Student: The target is an NlpC/P60 domain-containing protein from Bacillota.

Target sequence: MHLISDLVGRRFKEGATGPEEWDCWGLAVEIFRRFGIELPDYRLNCESVASGFVENRGGWLRCAGEIPVPALIVLTTQGICDHIGVYLGAGKFIHAHESAGVVIARTDHVFWKKRIEGYYVPGWLP

Starting minibinder: MRKELLKSLNKLEKELKEEFPDQPKHVKVLLKFVKQLRDYTRNGGTKKEAERIQKDIHEEHLKIDAEGLIELAIVATDLDEEAQILIEMN

Folding the sequences together gives this model.
């Protein structure tokens, strides 16, 4: 939690990669970087990145059991995979939301529990 | 959905009271939002009423963030999401 706590409350902006404004992918890249993992720069909007994970593009692996930290969490709006965040463990994830900015949310909350498509980790790393 | 929302709100209330029994200022404000959202969920209301509650939550959330109170920020996010569900139901 301390590794990413300074990001909470920062603003959303499509295409932004920090330091004060973030989109969903830009935030995910920064979170993974803080955990020592470099992610590719897809240079796509949040919806395009999210749909690509569902189509299994880019060599990501969908988790089938225990969810490691960090992992990408793919989120849906009205059944459409259009958003991503980063799973932090203990039922929490961080994401950059268009209206709320960078927030920590709970995976078992009534809002999210039916809006999680899955969790993904880099498949190109050992 | 109404039962799930009420259960979620009661859980948040319990967490706040147990973790912060002295009920500091921000906790009292968050508990007020729990009561407002619970009343709305039970009795119904307009979309504008739910949007007003959500706006008030966002304003408090900014104050909580400015003080670095992460555990309360998570609760404020939960309440925002409860309000969003009520908005979408209208």
């Amino acid at each position: 939690m301390h590794l990413i706590s300074d990001l909470v409350g920062r603003r959303f902006k499509e295409g932004a990669t920090g330091p004060e404004e973030w989109d969903c992918w830009g935030l995910a890249v920064e979170i993974f970087r803080r955990f020592g993992i470099e992610l590719p720069d897809y240079r796509l909007n949040c919806e395009s990145v999210a749909s690509g994970f569902v189509e299994n593009r880019g060599g990501w692996l969908r988790c089938a059991g225990e969810i490691p930290v960090p992992a990408l969490i793919v989120l849906t709006t009205q059944g459409i995979c259009d958003h991503i965040g980063v799973y932090l463990g203990a039922g929490k994830f961080i994401h950059a939301h268009e209206s709320a900015g960078v927030v920590i949310a709970r995976t078992d909350h009534v809002f999210w529990k039916k809006r999680i498509e899955g969790y993904y980790v880099p498949g190109w790393l050992p | 959905m109404r039962k799930e929302l009420l259960k979620s709100l009661n859980k948040l209330e319990k967490e706040l009271k147990e973790e912060f029994p002295d009920q500091p200022k921000h906790v009292k404000v968050l508990l007020k939002f729990v009561k407002q959202l619970r009343d709305y969920t039970r009795n119904g209301g307009t979309k504008k009423e739910a949007e007003r509650i959500q706006k008030d939550i966002h304003e408090e959330h900014l104050k909580i963030d400015a003080e670095g109170l992460i555990e309360l920020a998570i609760v404020a996010t939960d309440l925002d999401e409860e309000a969003q569900i009520l908005i979408e139901m209208n």

All structures and binding effects discussed here are predictions, not measurements.

What does E71N/E82I do to the binder?

Tutor: It is expected to hurt a great deal. Both positions lie in helix 4. E82 hydrogen-bonds to the target's H109 and rests against it, whereas isoleucine only grazes it, and the binder's E81 loses its own bond to that histidine. Position 71 has no lasting contact either way. The two effects cannot be separated, and the starting design stays.

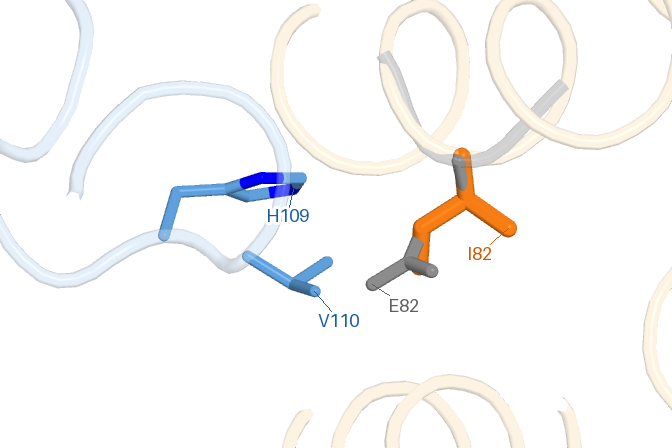
E82I beside target H109 and V110, with the old side chain gray, the new one orange and target residues blue. Dashes in these pictures mark polar contacts in a single prediction; the description keeps to bonds found in a majority of the models.

Student: What about I74V, in the same helix?

Tutor: Predicted binding is about the same, so it is not kept. Isoleucine lies against the target's K92, I104 and R106. Valine, one carbon smaller, still reaches the latter two, which may be enough.

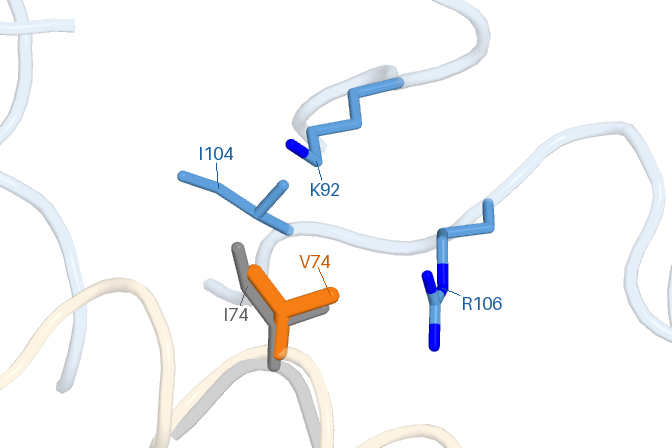
I74V with target K92, I104 and R106.

Student: How does E15Y/E82Y fare?

Tutor: This pair is expected to hurt, and is dropped. In helix 1, Y15 gives up glutamate's salt bridge to the target's R106. Y82 hydrogen-bonds to R106 instead of the target's H109, and leans on H109 and V110. The binder also loses I74's contact with R106 and E81's bond to H109. Removing two acids near an arginine is a plausible cost.

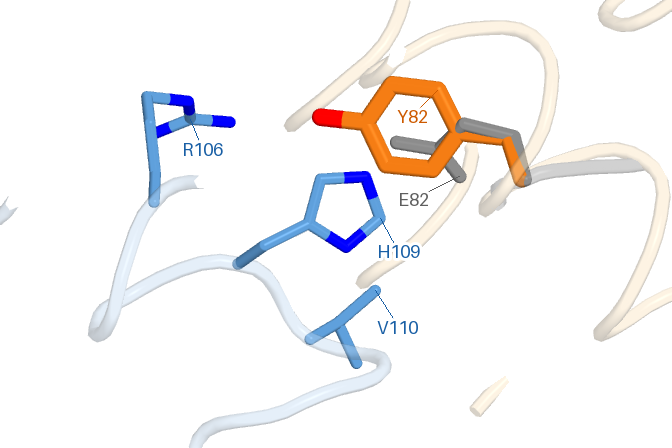
E82Y with target R106, H109 and V110.

Student: And Q23N/D78E?

Tutor: It is expected to hurt badly. Q23, in a binder loop, has no stable contact. D78, in helix 4, forms a salt bridge with the target's R106 and meets H109 through packing and a backbone hydrogen bond. A longer acid might not fit there, but this mutant cannot be placed reliably on the target, so its contacts are unknown.

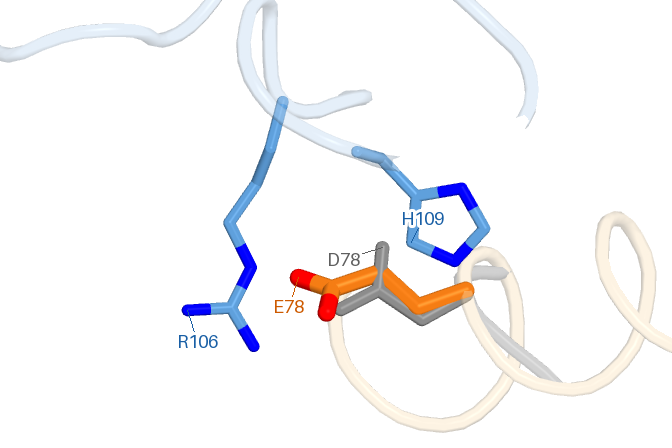
D78E laid onto the earlier design's pose, near target R106 and H109.

Student: What happens with D80F?

Tutor: This substitution is expected to help. Aspartate at this helix 4 position hardly reaches the target's A100, while phenylalanine settles against both S99 and A100. The binder's H58 and H61 also gain contacts, with target A100 and V103 respectively. The ring probably covers surface that a short, charged side chain cannot. This mutant becomes the best design so far.

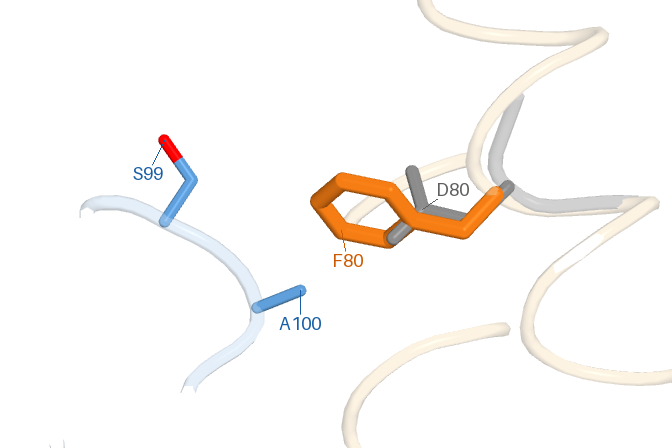
D80F with target S99 and A100.

Student: What if L12N/E81Q is added to that?

Tutor: The pair is expected to help, and both substitutions carry forward. Position 12, in helix 1, only brushes the target's R106 before and after. Q81 stays against the target's F111 and W112 but loses the hydrogen bond to W112. Elsewhere, binder S8 bonds to target H109 and binder I70 reaches M1, although H61 leaves target V103 and K11 nears the similarly charged R106. A neutral side chain may suit the aromatic patch better than an acid, but neither substitution is tested alone.

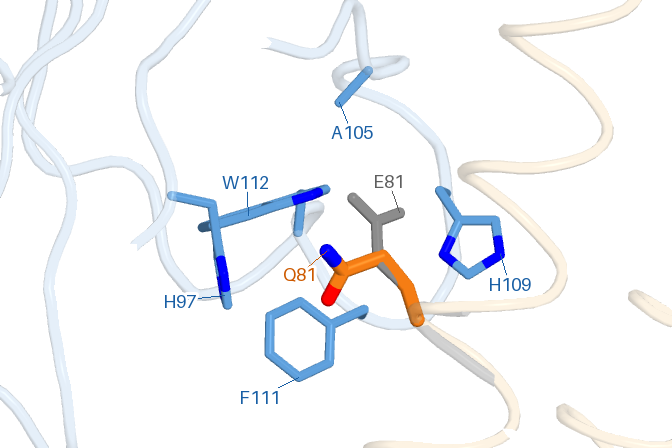
E81Q among target H97, A105, H109, F111 and W112.

Student: How about I70T/E71L, in helix 4?

Tutor: It is expected to hurt severely and is discarded. I70 nestles against the target's M1, S5 and V8, and E71 skims M1 and K92, but neither replacement holds a contact. The binder also loses E4's salt bridge to target K113 and S8's bond to H109. With losses in two helices, the cause cannot be pinned on one position.

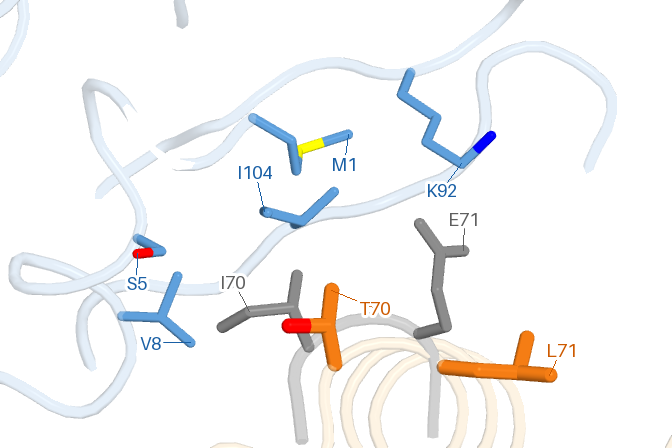
I70T/E71L with target M1, S5, V8, K92 and I104.

Student: What is predicted for N12E/D78S?

Tutor: The prediction is that it hurts greatly. S78 retains the backbone hydrogen bond to the target's H109, but loses the packing there and the salt bridge to R106. New links from binder E12 to H109 and from binder K11 to D108 do not compensate. This suggests that the charge at 78 matters, though E12 may share the blame.

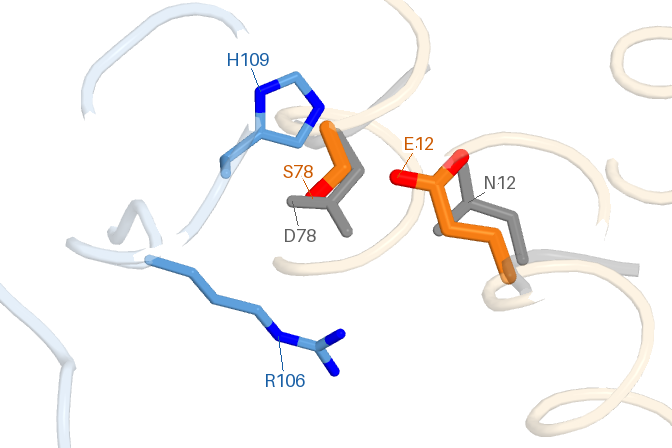
N12E/D78S with target R106 and H109.

Student: And D78E/E88K?

Tutor: That too is expected to hurt a lot. E78 keeps the salt bridge to the target's R106 and still touches H109, but the backbone hydrogen bond goes. Further along helix 4, K88 puts a positive charge beside the target's R115, where glutamate forms a salt bridge. Repulsion, the longer acid or both could be responsible.

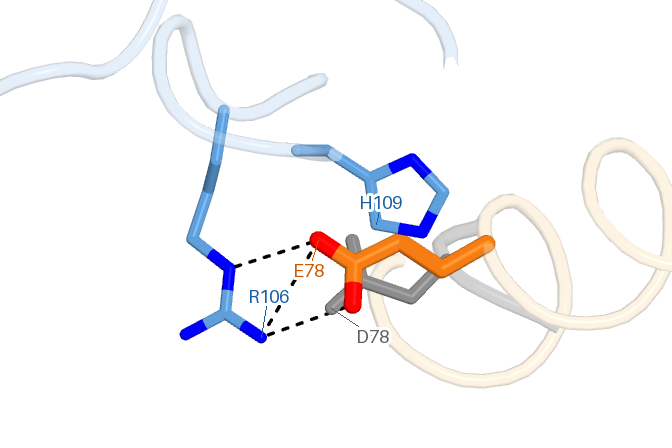
D78E with target R106 and H109.

Student: What does D65E/I85Q do?

Tutor: It is expected to hurt, so the best design so far stands. In helix 3, either acid at 65 lies against the target's V8 and G9. In helix 4, I85 covers the target's V110 and F111, while glutamine keeps only F111. Putting a polar group on that hydrophobic pair seems the likelier cost.

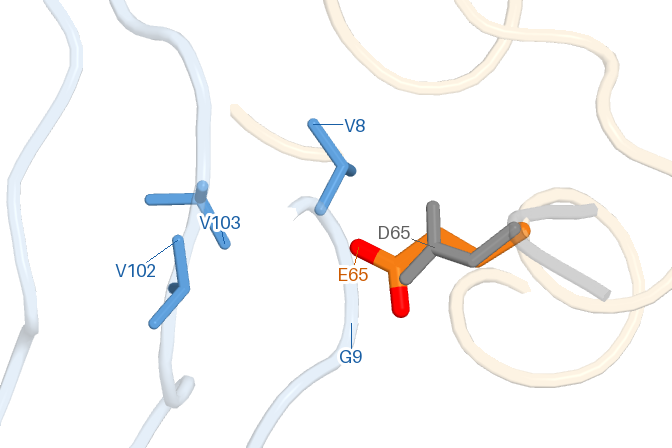
D65E with target V8, G9, V102 and V103.

Student: How does I70Y/Q81Y compare?

Tutor: Little change is expected, and neither is adopted. Y81 stays on the target's F111 and W112, adds packing against H97, and hydrogen-bonds to H95 and H97. Y70 holds the target's M1 and S5 but loses V8. A gain and a loss may cancel, or both may be unimportant.

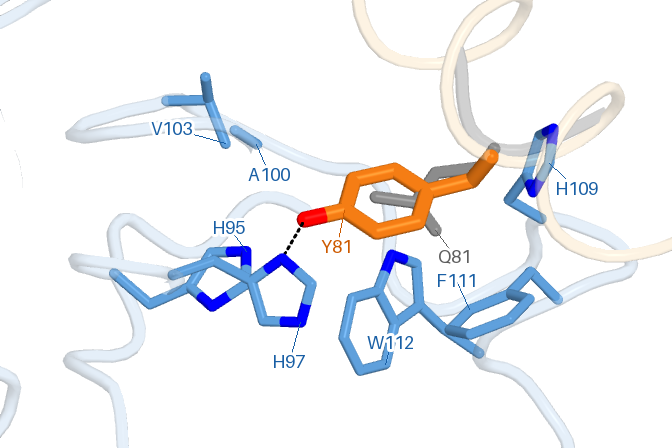
Q81Y among target H95, H97, F111, W112 and their neighbors.

Student: What about H61F alone?

Tutor: It comes out roughly neutral in the predictions. Histidine in helix 3 just brushes the target's V8 and V103, while phenylalanine presses on both and on G9. However, binder D65 loses G9 and S8 loses its bond to target H109, so contacts may simply be traded. H61 stays.

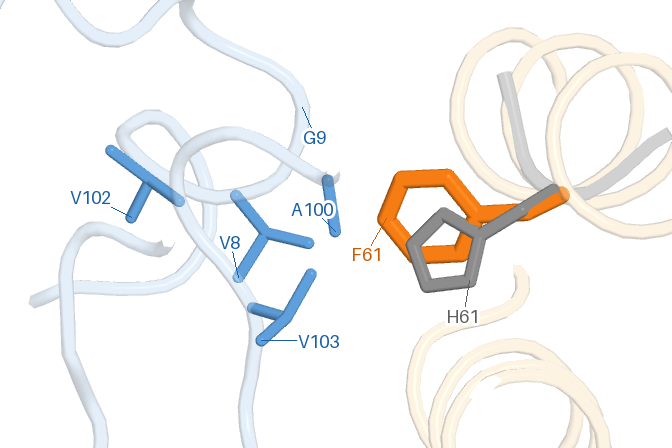
H61F with target V8, G9, A100, V102 and V103.

Student: And D65V/Q81F?

Tutor: Together they are expected to help. F81 keeps the target's F111 and W112 and extends to H97 and A100. V65 touches only the target's V8, with binder L62 taking up G9. Binder S8 swaps its H109 bond for contact with V110, and H58 leaves target A100. A ring plausibly suits the largely aromatic surroundings of position 81, although removing the charge at 65 may also count. This is now the best design so far.

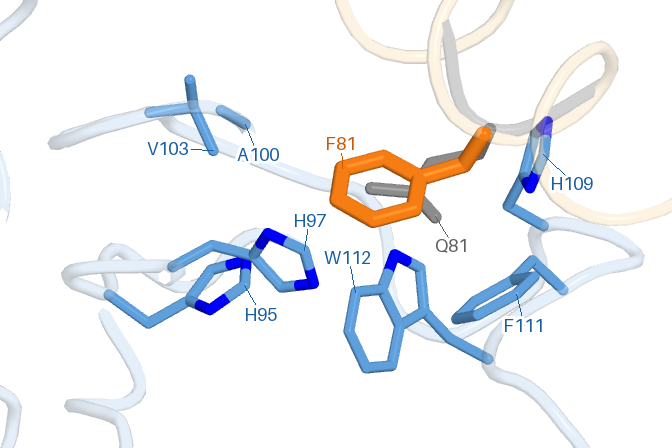
Q81F among target H97, A100, F111, W112 and their neighbors.

Student: What does E4D do on that background?

Tutor: Essentially nothing to predicted binding, so E4 remains. In this design the helix 1 glutamate only skims the target's V110 and K113, and aspartate skims V110 alone. There is apparently little to lose.

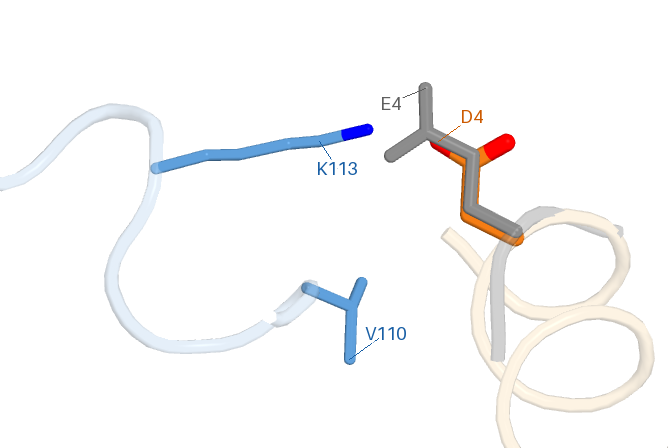
E4D with target V110 and K113.

Student: How about S8T/E82K?

Tutor: The pair is expected neither to help nor to hurt, and is left out. T8 draws back from the target's V110. K82 loses the hydrogen bond to target H109 but lies along H109 and V110, perhaps using the nonpolar part of its chain. Position 82 does not appear to need an acid here.

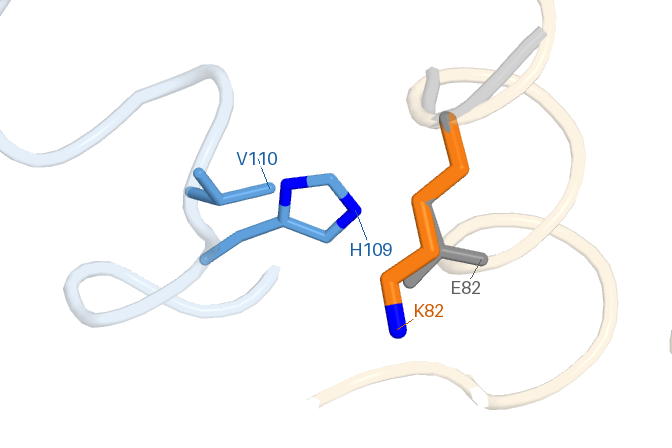
E82K with target H109 and V110.

Student: And L62N/E82Q?

Tutor: Expected binding stays level, and the design is unchanged. N62 has only a faint contact with the target's G9, where leucine packs, and Q82 scarcely reaches H109 and V110. Binder L5 and H58 pick up target V110 and A100 respectively, possibly compensating. The hydrogen bond from 82 again looks dispensable, so its loss alone is a poor explanation for E71N/E82I.

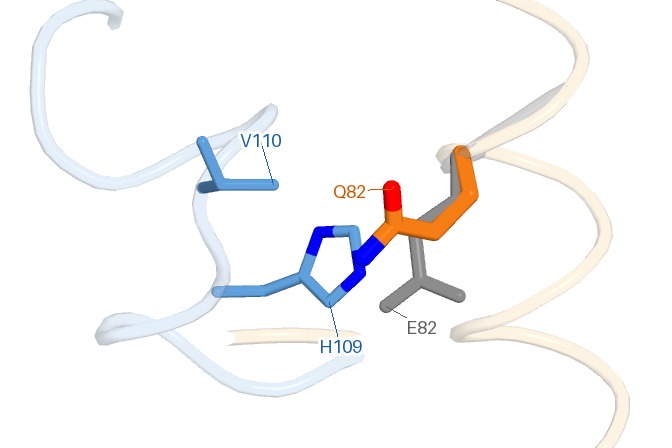
E82Q with target H109 and V110.

Student: What comes of N12T/I70E?

Tutor: No real difference is predicted, and it is not retained. T12 loses a marginal contact with the target's R106, and binder E15 loses its salt bridge there. E70 merely grazes target M1 and S5 and leaves V8. The contacts do not explain this tolerance, which cautions against blaming I70T/E71L simply on lost packing at 70.

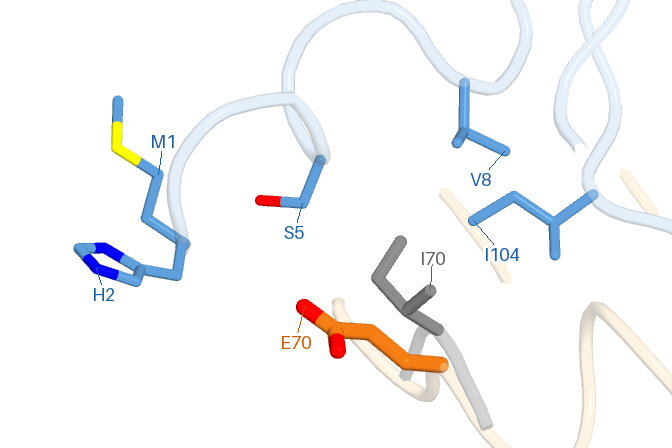
I70E with target M1, H2, S5, V8 and I104.

Student: How does E4Y/Q84W fare?

Tutor: It is expected to bind much like the best design so far, which stays. Y4 remains at the fringe of the target's V110. In helix 4, W84 keeps glutamine's contact with target F111 and adds H97 and S99. Covering more surface brings no evident benefit here.

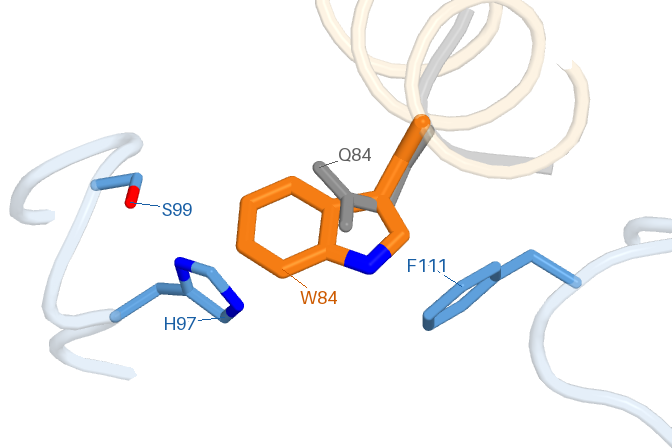
Q84W with target H97, S99 and F111.

Student: What about F81Y?

Tutor: The predicted effect is negligible, so F81 is kept. Tyrosine holds the target's H97, F111 and W112 and adds hydrogen bonds to H95 and H97, while losing A100. The shared ring probably matters more than the hydroxyl, whose bonds may only repay the cost of leaving water.

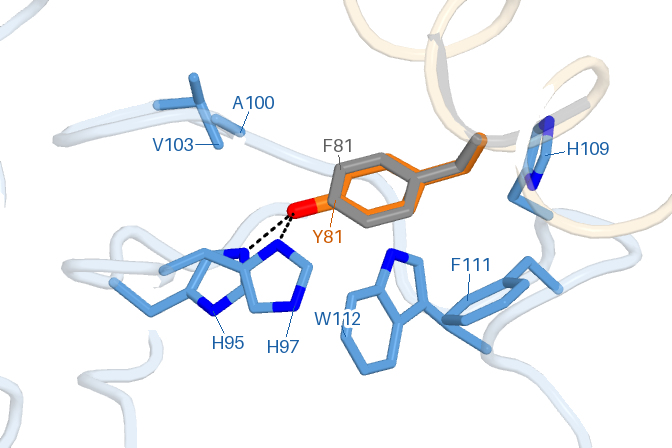
F81Y among target H95, H97, A100, F111, W112 and their neighbors.

Student: Which design is best overall?

Tutor: The one carrying L12N/D65V/D80F/E81F relative to the start. It is predicted to bind far better than the starting design, with a confidently modelled interface.

Its sequence: MRKELLKSLNKNEKELKEEFPDQPKHVKVLLKFVKQLRDYTRNGGTKKEAERIQKDIHEEHLKIVAEGLIELAIVATDLFFEAQILIEMN

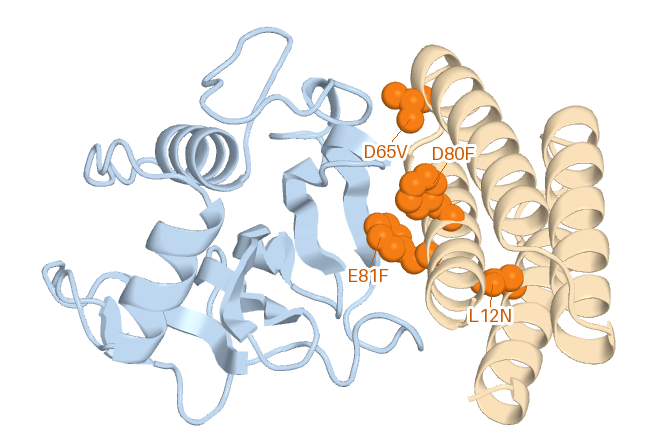
The final complex, with the target pale blue, the binder pale orange and side chains that differ from the start as orange spheres.

Student: So what does this target want from a binder?

Tutor: The predictions favor an interface carried by binder helix 4. They favor phenylalanine at 80 against the target's S99 and A100, the only gain traced to a single substitution, and an aromatic ring at 81 against H97, F111 and W112. A hydrophobic side chain at 85 appears to suit target V110 and F111. Isoleucine or valine serves at 74, and T77, never varied, rests on target V103 and A105. Outside that helix, the favored design has N12 and V65, though their separate contributions are unknown.

Around this packing, the predictions favor acids facing the target's arginines: aspartate at 78 for R106 and glutamate at 88 for R115. They argue against replacing D78, placing a positive charge at 88 or making 85 polar, with the caveat that each warning rests on paired substitutions. Both mutants that alter E71 also fare very poorly, for unclear reasons. Binder positions 70 and 82 tolerate some replacements, while extra bulk at 4, 61 or 84 brings no predicted gain.